User: A tryptophan lies in a strand at this site on an aldehyde-activating protein from Alphaproteobacteria, and an 84-residue helical minibinder is modelled against it.

Target: MTVLQGSCLCGAVEFEFATEELDVTACHCGQCRRWSGHYWAAFSGPREGLSFTGGEDKVGWFKSSDLARRGFCRECGSALFWHGEGIEAYKDRISVGAGAIKGAPPLQLTQHIFVDDKGCYYEIADGLPQKDA

Starting binder: NSIAEEVRELLRSNDDKAQYKLLQLLAEIVEKKAAASAGGSSDSGEDGIFSKEEIEELKKLARKFKDEEVRDMALFLIYQLAPQ

Predicted structure:
């Protein structure tokens, strides 16, 4: 179990995230790109592993569908969380943006998903596994 | 596996209105498969729950879903069940 420290850009939202899963996935889907401004690189763990050390009331939740909501900082707009609350298998899990983690965490990008929806403005050249969806 | 047979029934019906039910069943199958693999063995093509033909039919059905997030999540799950 690794405990990570994270925040939004402005510091209004501060949190800890406890997880054993440190592999980062880059999602190239259209929703992630529109939301975060590029592919969204995130890692996951138990929802109960997420605890706020400040500014929980500053987290906005955008319900993108009946399946999921996206957490962001209301003050600065940082894209922080994805929660599949409408999916029974995922409702007790949460994804956290890798870029929100402070310091030099032991996170590593290991794969790309939804490369069928990749933006036209970049190439993927890191040799990591790529999945169409 | 009764969950896999429920998926096959939805596939046979070709009912795009069942998109949420299909997604929930697929997510459960993927989660159970991942838990089994955590026992130290990698998956093989012989352990596939669905045939290559069934996987392609599932992709076709999911692409008909009108809700973008449901379609994308269903495809994501189906790709995890596909042979490498």
């Amino acid at each position: 179990m690794t405990v990570l420290q994270g925040s939004c850009l402005c510091g209004a939202v501060e949190f800890e995230f406890a997880t054993e899963e440190l592999d980062v996935t880059a999602c190239h889907c259209g929703q992630c790109r529109r939301w975060s401004g590029h592919y969204w690189a995130a890692f996951s763990g138990p929802r109960e592993g997420l605890s706020f050390t400040g500014g929980e009331d500053k987290v906005g939740w955008f319900k993108s569908s009946d399946l999921a909501r996206r957490g962001f900082c209301r003050e600065c707009g940082s894209a922080l969380f994805w929660h599949g609350e409408g999916i029974e298998a995922y409702k007790d899990r949460i994804s956290v943006g890798a870029g929100a983690i402070k310091g030099a965490p032991p996170l590593q990008l290991t794969q790309h998903i939804f490369v069928d929806d990749k933006g036209c403005y970049y190439e993927i050249a890191d040799g990591l596994p790529q999945k169409d969806a | 596996n009764s969950i896999a047979e429920e998926v096959r029934e939805l596939l046979r019906s070709n009912d795009d209105k069942a998109q949420y039910k299909l997604l929930q069943l697929l997510a459960e199958i993927v989660e159970k498969k991942a838990a089994a693999s955590a026992g130290g063995s990698s998956d093989s093509g012989e352990d596939g729950i669905f045939s290559k033909e069934e996987i392609e039919e599932l992709k076709k059905l999911a692409r008909k879903f009108k809700d973008e997030e449901v379609r994308d999540m269903a495809l994501f799950l189906i790709y995890q069940l596909a042979p490498q």

Advisor: That tryptophan is target W82, and the binder faces the site with helices 2 and 4. The structures are computed rather than measured, so every effect on binding is a prediction too. Each trial is compared with the parent, the best design so far.

User: In helix 2, L23 rests against target L67 and I87, while A27 grazes target I87 and A89. Does L23R with A27T leave binding unchanged?

Advisor: No, predicted binding falls sharply, and no reliable bound arrangement emerges. A charge pushed against nonpolar side chains is a plausible cause, though T27 may contribute.

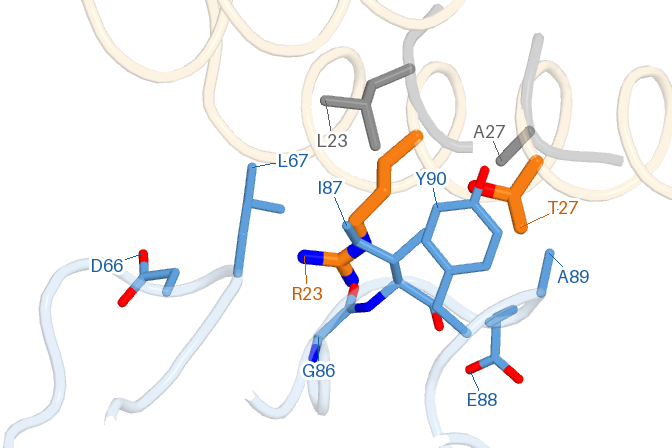
L23R and A27T are overlaid on the parent's pose near target L67, I87 and A89, with old side chains gray, new ones orange and target residues blue. Each close-up shows one of several predicted models, with close polar atoms joined by dashes; the text follows the consensus of the predictions, so the two can differ.

User: In helix 4, V70 touches target L67, and L77 meets target Y90. Which way does binding move with V70M and L77R?

Advisor: Steeply downward in the prediction, with the binder's placement uncertain. Arginine probably suits the nonpolar contact poorly, but the longer methionine could also interfere.

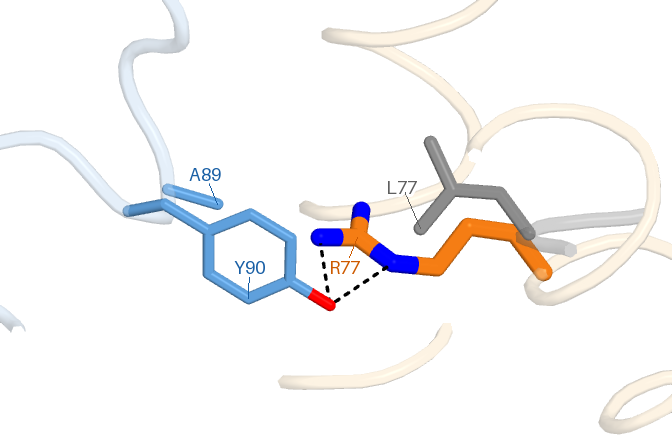
L77R is shown with target A89 and Y90.

User: Binder E31, in helix 2, touches target A89, and F76, in helix 4, lies against target I113 and F114. What do E31V and F76Y do to affinity?

Advisor: They raise predicted affinity, and both enter the parent. Y76 keeps the ring's partners, V31 retains target A89, and both V31 and A27 reach target Y90. Better nonpolar coverage of that tyrosine may help, though neither change is tested alone.

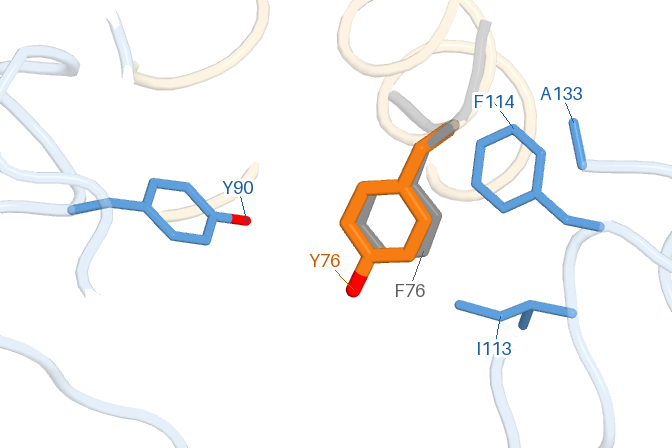
F76Y is shown with target I113 and F114.

User: A27 now sits against target Y90, and E69 in helix 4 hydrogen-bonds to target S64 and S65. Is binding impaired by A27V with E69F?

Advisor: Yes, severely, by prediction, and no dependable complex forms. Phenylalanine cannot supply those hydrogen bonds, and valine may crowd the tyrosine.

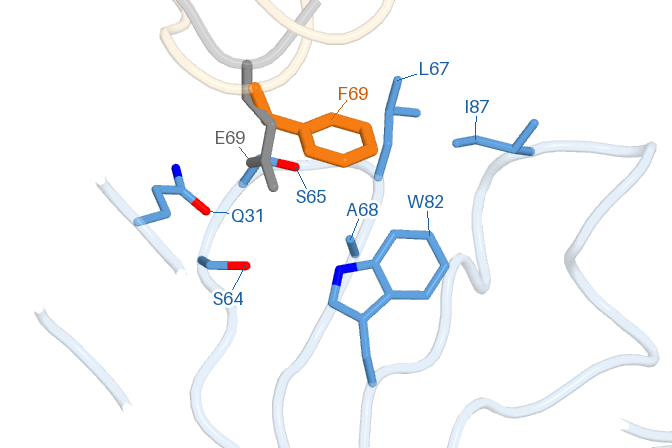
E69F appears beside target S64, S65 and W82.

User: Neither D16 in helix 2 nor Q80 in helix 4 holds a lasting target contact. Is D16L with Q80E likely to be harmful?

Advisor: No, it is predicted to be neutral, and the parent stays. E80 forms a salt bridge with target K131, while L16 remains unengaged. Lost nonpolar contacts, including binder V70 with target L67, may offset the gains.

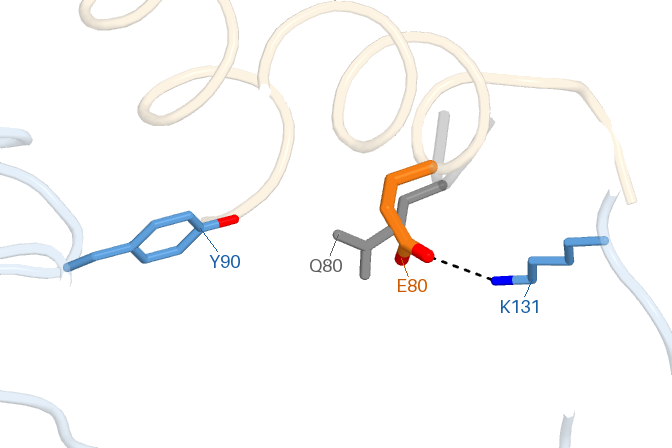
Q80E is drawn with target Y90 and K131.

User: L23 contacts target L67 and I87, while L75 in helix 4 only brushes target A133. Does L23A with L75I leave binding unchanged?

Advisor: No, computed binding drops greatly. A23 keeps target L67 but loses I87, I75 stays marginal, and binder E69 loses a hydrogen bond to target S65. Alanine may be too small for this patch.

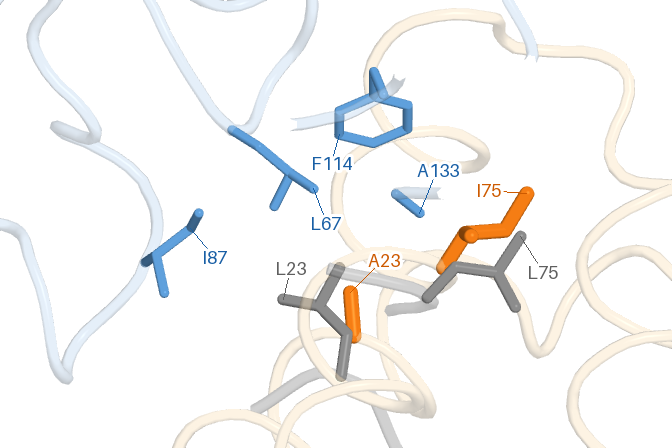
L23A and L75I appear with target L67, I87, F114 and A133.

User: Q24 in helix 2 hydrogen-bonds to the backbone of target G86 and E88, and Y79 in helix 4 covers target D132 and A133. In which direction do Q24N and Y79T move binding?

Advisor: Upward: predicted binding improves, and both carry forward. N24 keeps the bond to target E88, and T79 meets target K131 and A133. Binder K59 and E68 gain salt bridges to target D132 and R34 respectively, perhaps outweighing some lost packing along helix 2.

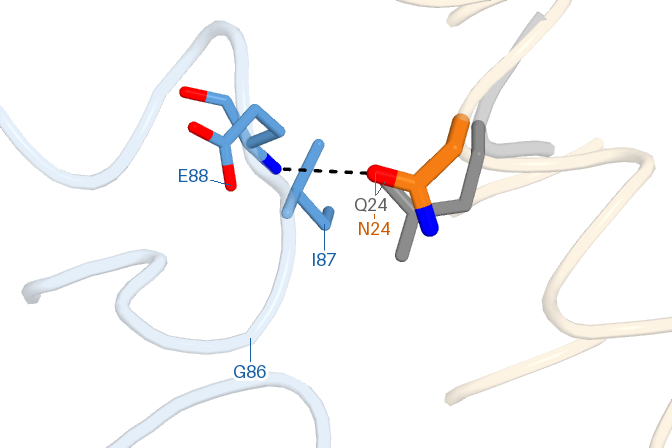
Q24N is shown beside target G86, I87 and E88.

User: N24 bonds to the backbone of target E88, and L77 leans on target Y90. What do N24R and L77F do to affinity?

Advisor: They lower it in the model. F77 reaches target I87 as well as Y90, but R24 finds no stable partner. The lost hydrogen bond may cost more than the extra packing returns.

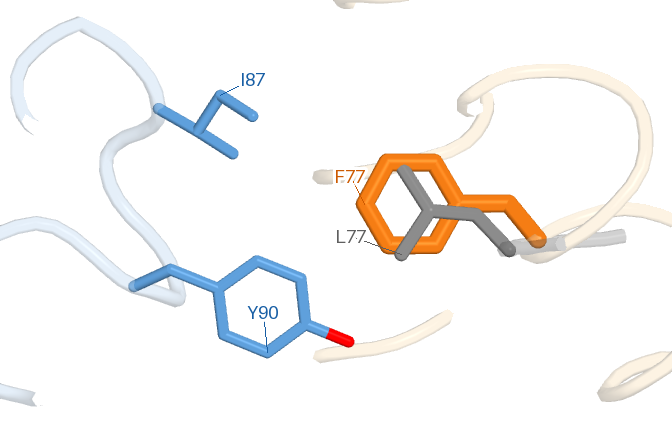
L77F is drawn with target I87 and Y90.

User: Y20 in helix 2 rests on target L67, and N24 has that same backbone bond. Is binding impaired by Y20N with N24A?

Advisor: Yes, modelled binding is impaired. Both new residues disengage, and fresh contacts from binder M73 and Y76 to target Y90 apparently fail to compensate.

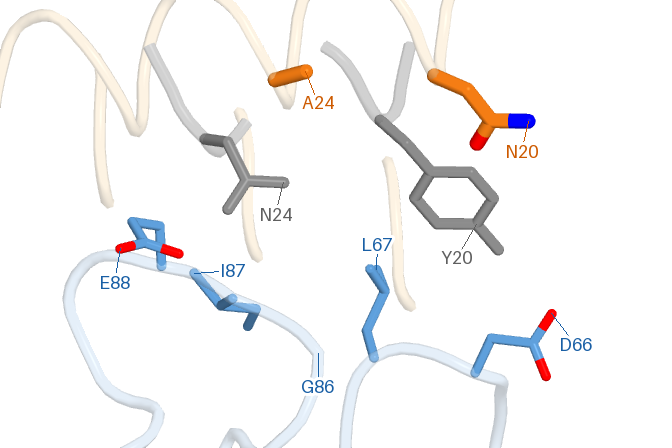
Y20N and N24A appear with target D66, L67, G86 and E88.

User: L23 now contacts only target L67, and Q80 hydrogen-bonds to target K131. Are L23V and Q80E likely to be harmful?

Advisor: No, they are predicted to be beneficial, and both join the parent. V23 touches target L67 and I87, E80 forms a salt bridge with target K131, and N24 regains its bond to target G86. Compact, branched valine may seat the helix better. Q80E also appears in the earlier neutral pair, but the different background leaves the credit unsettled.

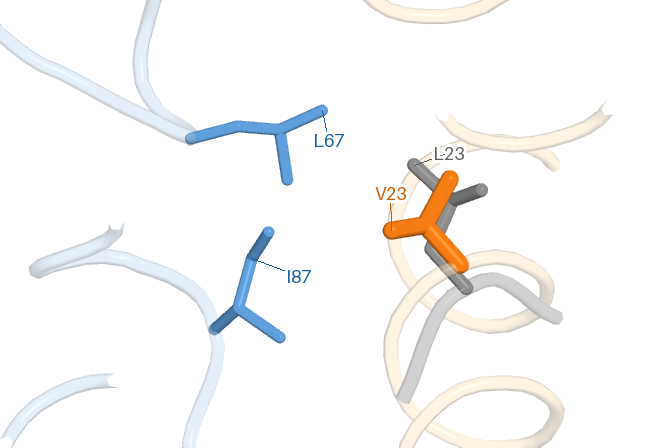
L23V is shown with target L67 and I87.

User: M73 in helix 4 nestles against target W82 and I87, and L77 against target Y90. Does M73D with L77A leave binding unchanged?

Advisor: No, expected binding falls steeply, and the binder has no trustworthy placement. Aspartate is costly to bury against nonpolar groups, and alanine offers little surface, so both probably hurt.

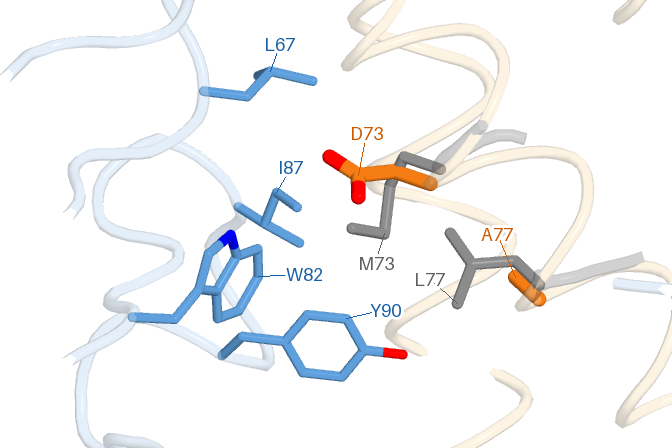
M73D and L77A are drawn with target W82, I87 and Y90.

User: D72 in helix 4 hydrogen-bonds to target Q31 and touches target F114, near the like-charged target D117. L75 skims target F114 and A133. Which way does binding go with D72E and L75F?

Advisor: Downward: predicted binding deteriorates greatly. E72 keeps the same neighbours and adds target C29, while F75 remains peripheral. The contacts do not explain so large a loss.

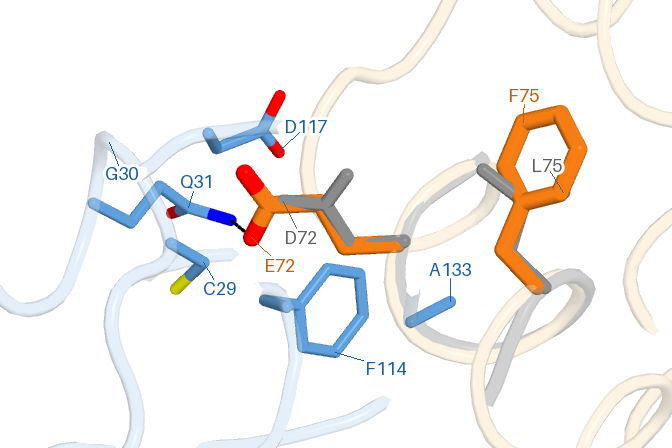
D72E and L75F appear with target C29, Q31, F114, D117 and A133.

User: N24 bonds to the backbone of target G86 and E88, and L75 still skims target F114 and A133. What do N24L and L75Y do to affinity?

Advisor: They greatly lower computed affinity. L24 touches target I87, but its side chain cannot hydrogen-bond, and V23 and T79 lose target I87 and A133 respectively. The missing bonds are a likely cause, although every pair that alters L75 fares badly.

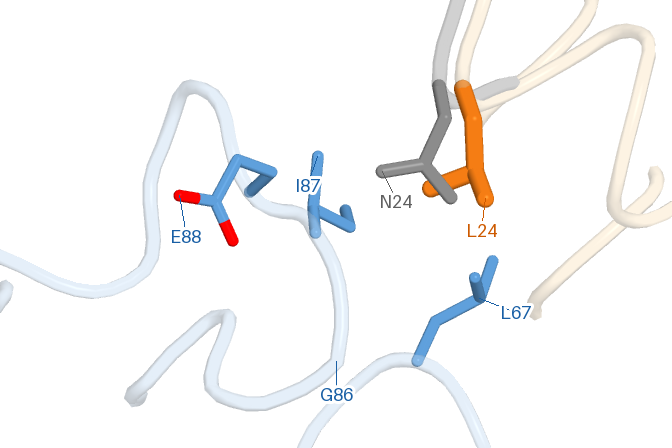
N24L is shown beside target G86, I87 and E88.

User: V30 in helix 2 hardly reaches target Y90, while T79 sits against target K131 and A133. Is binding impaired by V30L with T79S?

Advisor: Yes, it is predicted to weaken. L30 gains nothing, S79 only grazes target A133, and N24 loses its bond to target G86. Threonine's methyl group may provide useful packing.

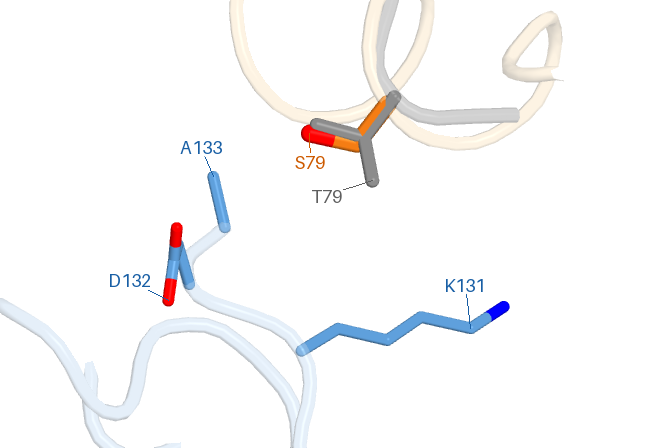
T79S is drawn with target K131, D132 and A133.

User: K59 in helix 3 pairs with target D132, and E69 touches target Q31 while bonding to target S64 and S65. Are K59M and E69S likely to be harmful?

Advisor: No, they are likely neutral according to the model, so the parent stays. M59 gives up the salt bridge, but S69 still bonds to both serines. Hydrogen bonding at binder position 69 seems to matter more than charge.

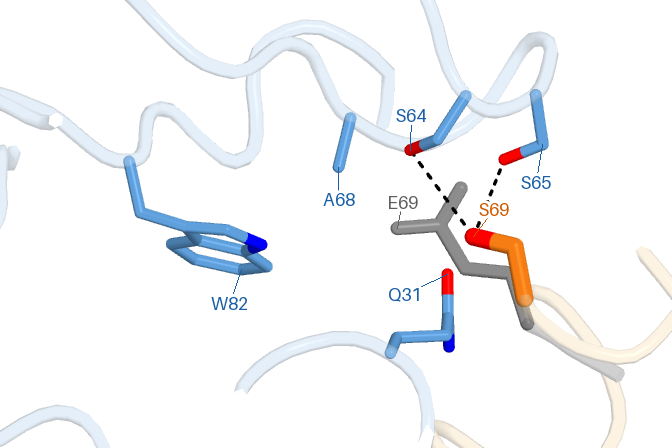
E69S appears with target Q31, S64 and S65.

User: K59 has its bridge to target D132, and D72 meets target Q31 and F114, close to target D117. Does K59R with D72Q leave binding unchanged?

Advisor: No, predicted binding goes down. Q72 keeps both partners, adds target C29 and removes the like-charge pairing, while R59 disengages. The lost bridge is an incomplete explanation, since the previous trial tolerates that loss.

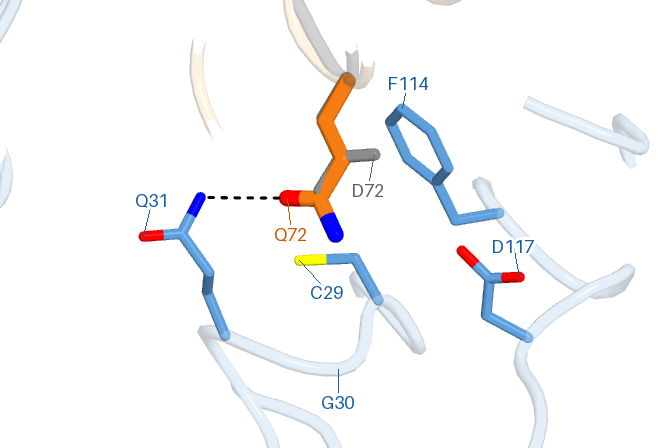
D72Q is shown with target C29, Q31, F114 and D117.

User: E28 in helix 2 brushes target A89, and M73 lies against target W82 and I87. In which direction do E28A and M73V shift binding?

Advisor: In neither: predicted binding holds about steady, and the parent is kept. A28 stays marginal, and V73 contacts target L67 instead. Another nonpolar contact can apparently stand in for the one with the tryptophan.

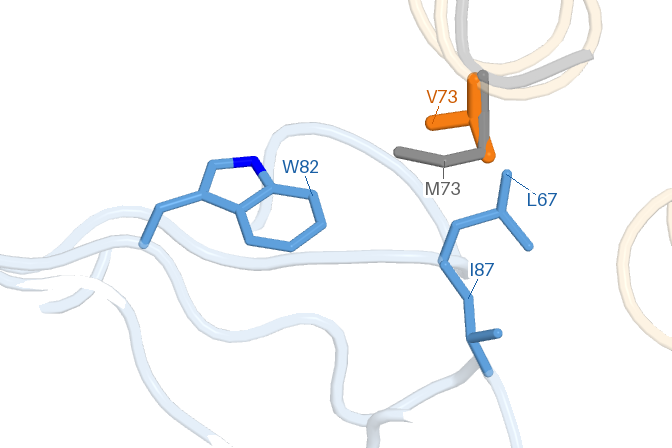
M73V is drawn with target L67, W82 and I87.

User: Which design is best overall?

Advisor: The one carrying L23V, Q24N, E31V, F76Y, Y79T and Q80E. It is predicted to bind far better than the start, with a confidently modelled interface.

Final binder: NSIAEEVRELLRSNDDKAQYKLVNLLAEIVVKKAAASAGGSSDSGEDGIFSKEEIEELKKLARKFKDEEVRDMALYLITELAPQ

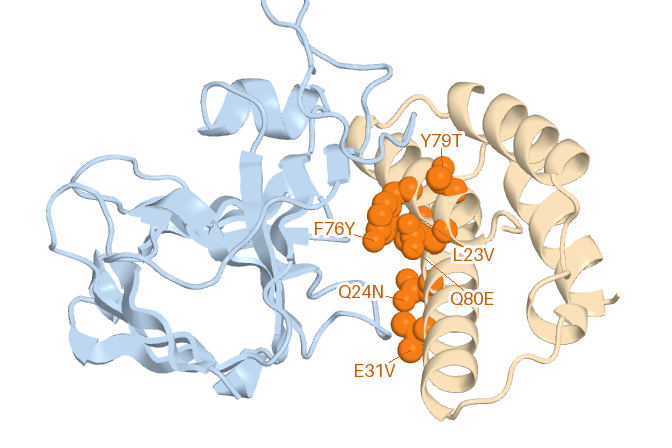
The final complex shows the target in pale blue and the binder in pale orange, with side chains that differ from the start as orange spheres.

User: What does this target want from a binder?

Advisor: The predictions favor nonpolar side chains over target L67, W82, I87 and Y90, supplied by binder V23, A27, V31, V70, M73 and L77. They also favor rings at binder positions 20 and 76, against target L67 and the I113 and F114 pair respectively.

Around that core, they favor asparagine at binder position 24 for the target's loop backbone, a hydrogen-bonding residue at 69 for its serines, and aspartate at 72. Binder T79 and E80 suit the target's tail around K131.

Because the changes come in pairs, each single preference is an inference. Still, the predictions argue against charges at binder positions 23, 73 and 77, shrinking 23 to alanine or 79 to serine, nonpolar replacements at 24 or 69, and assuming that L75 is free to vary because it touches so little.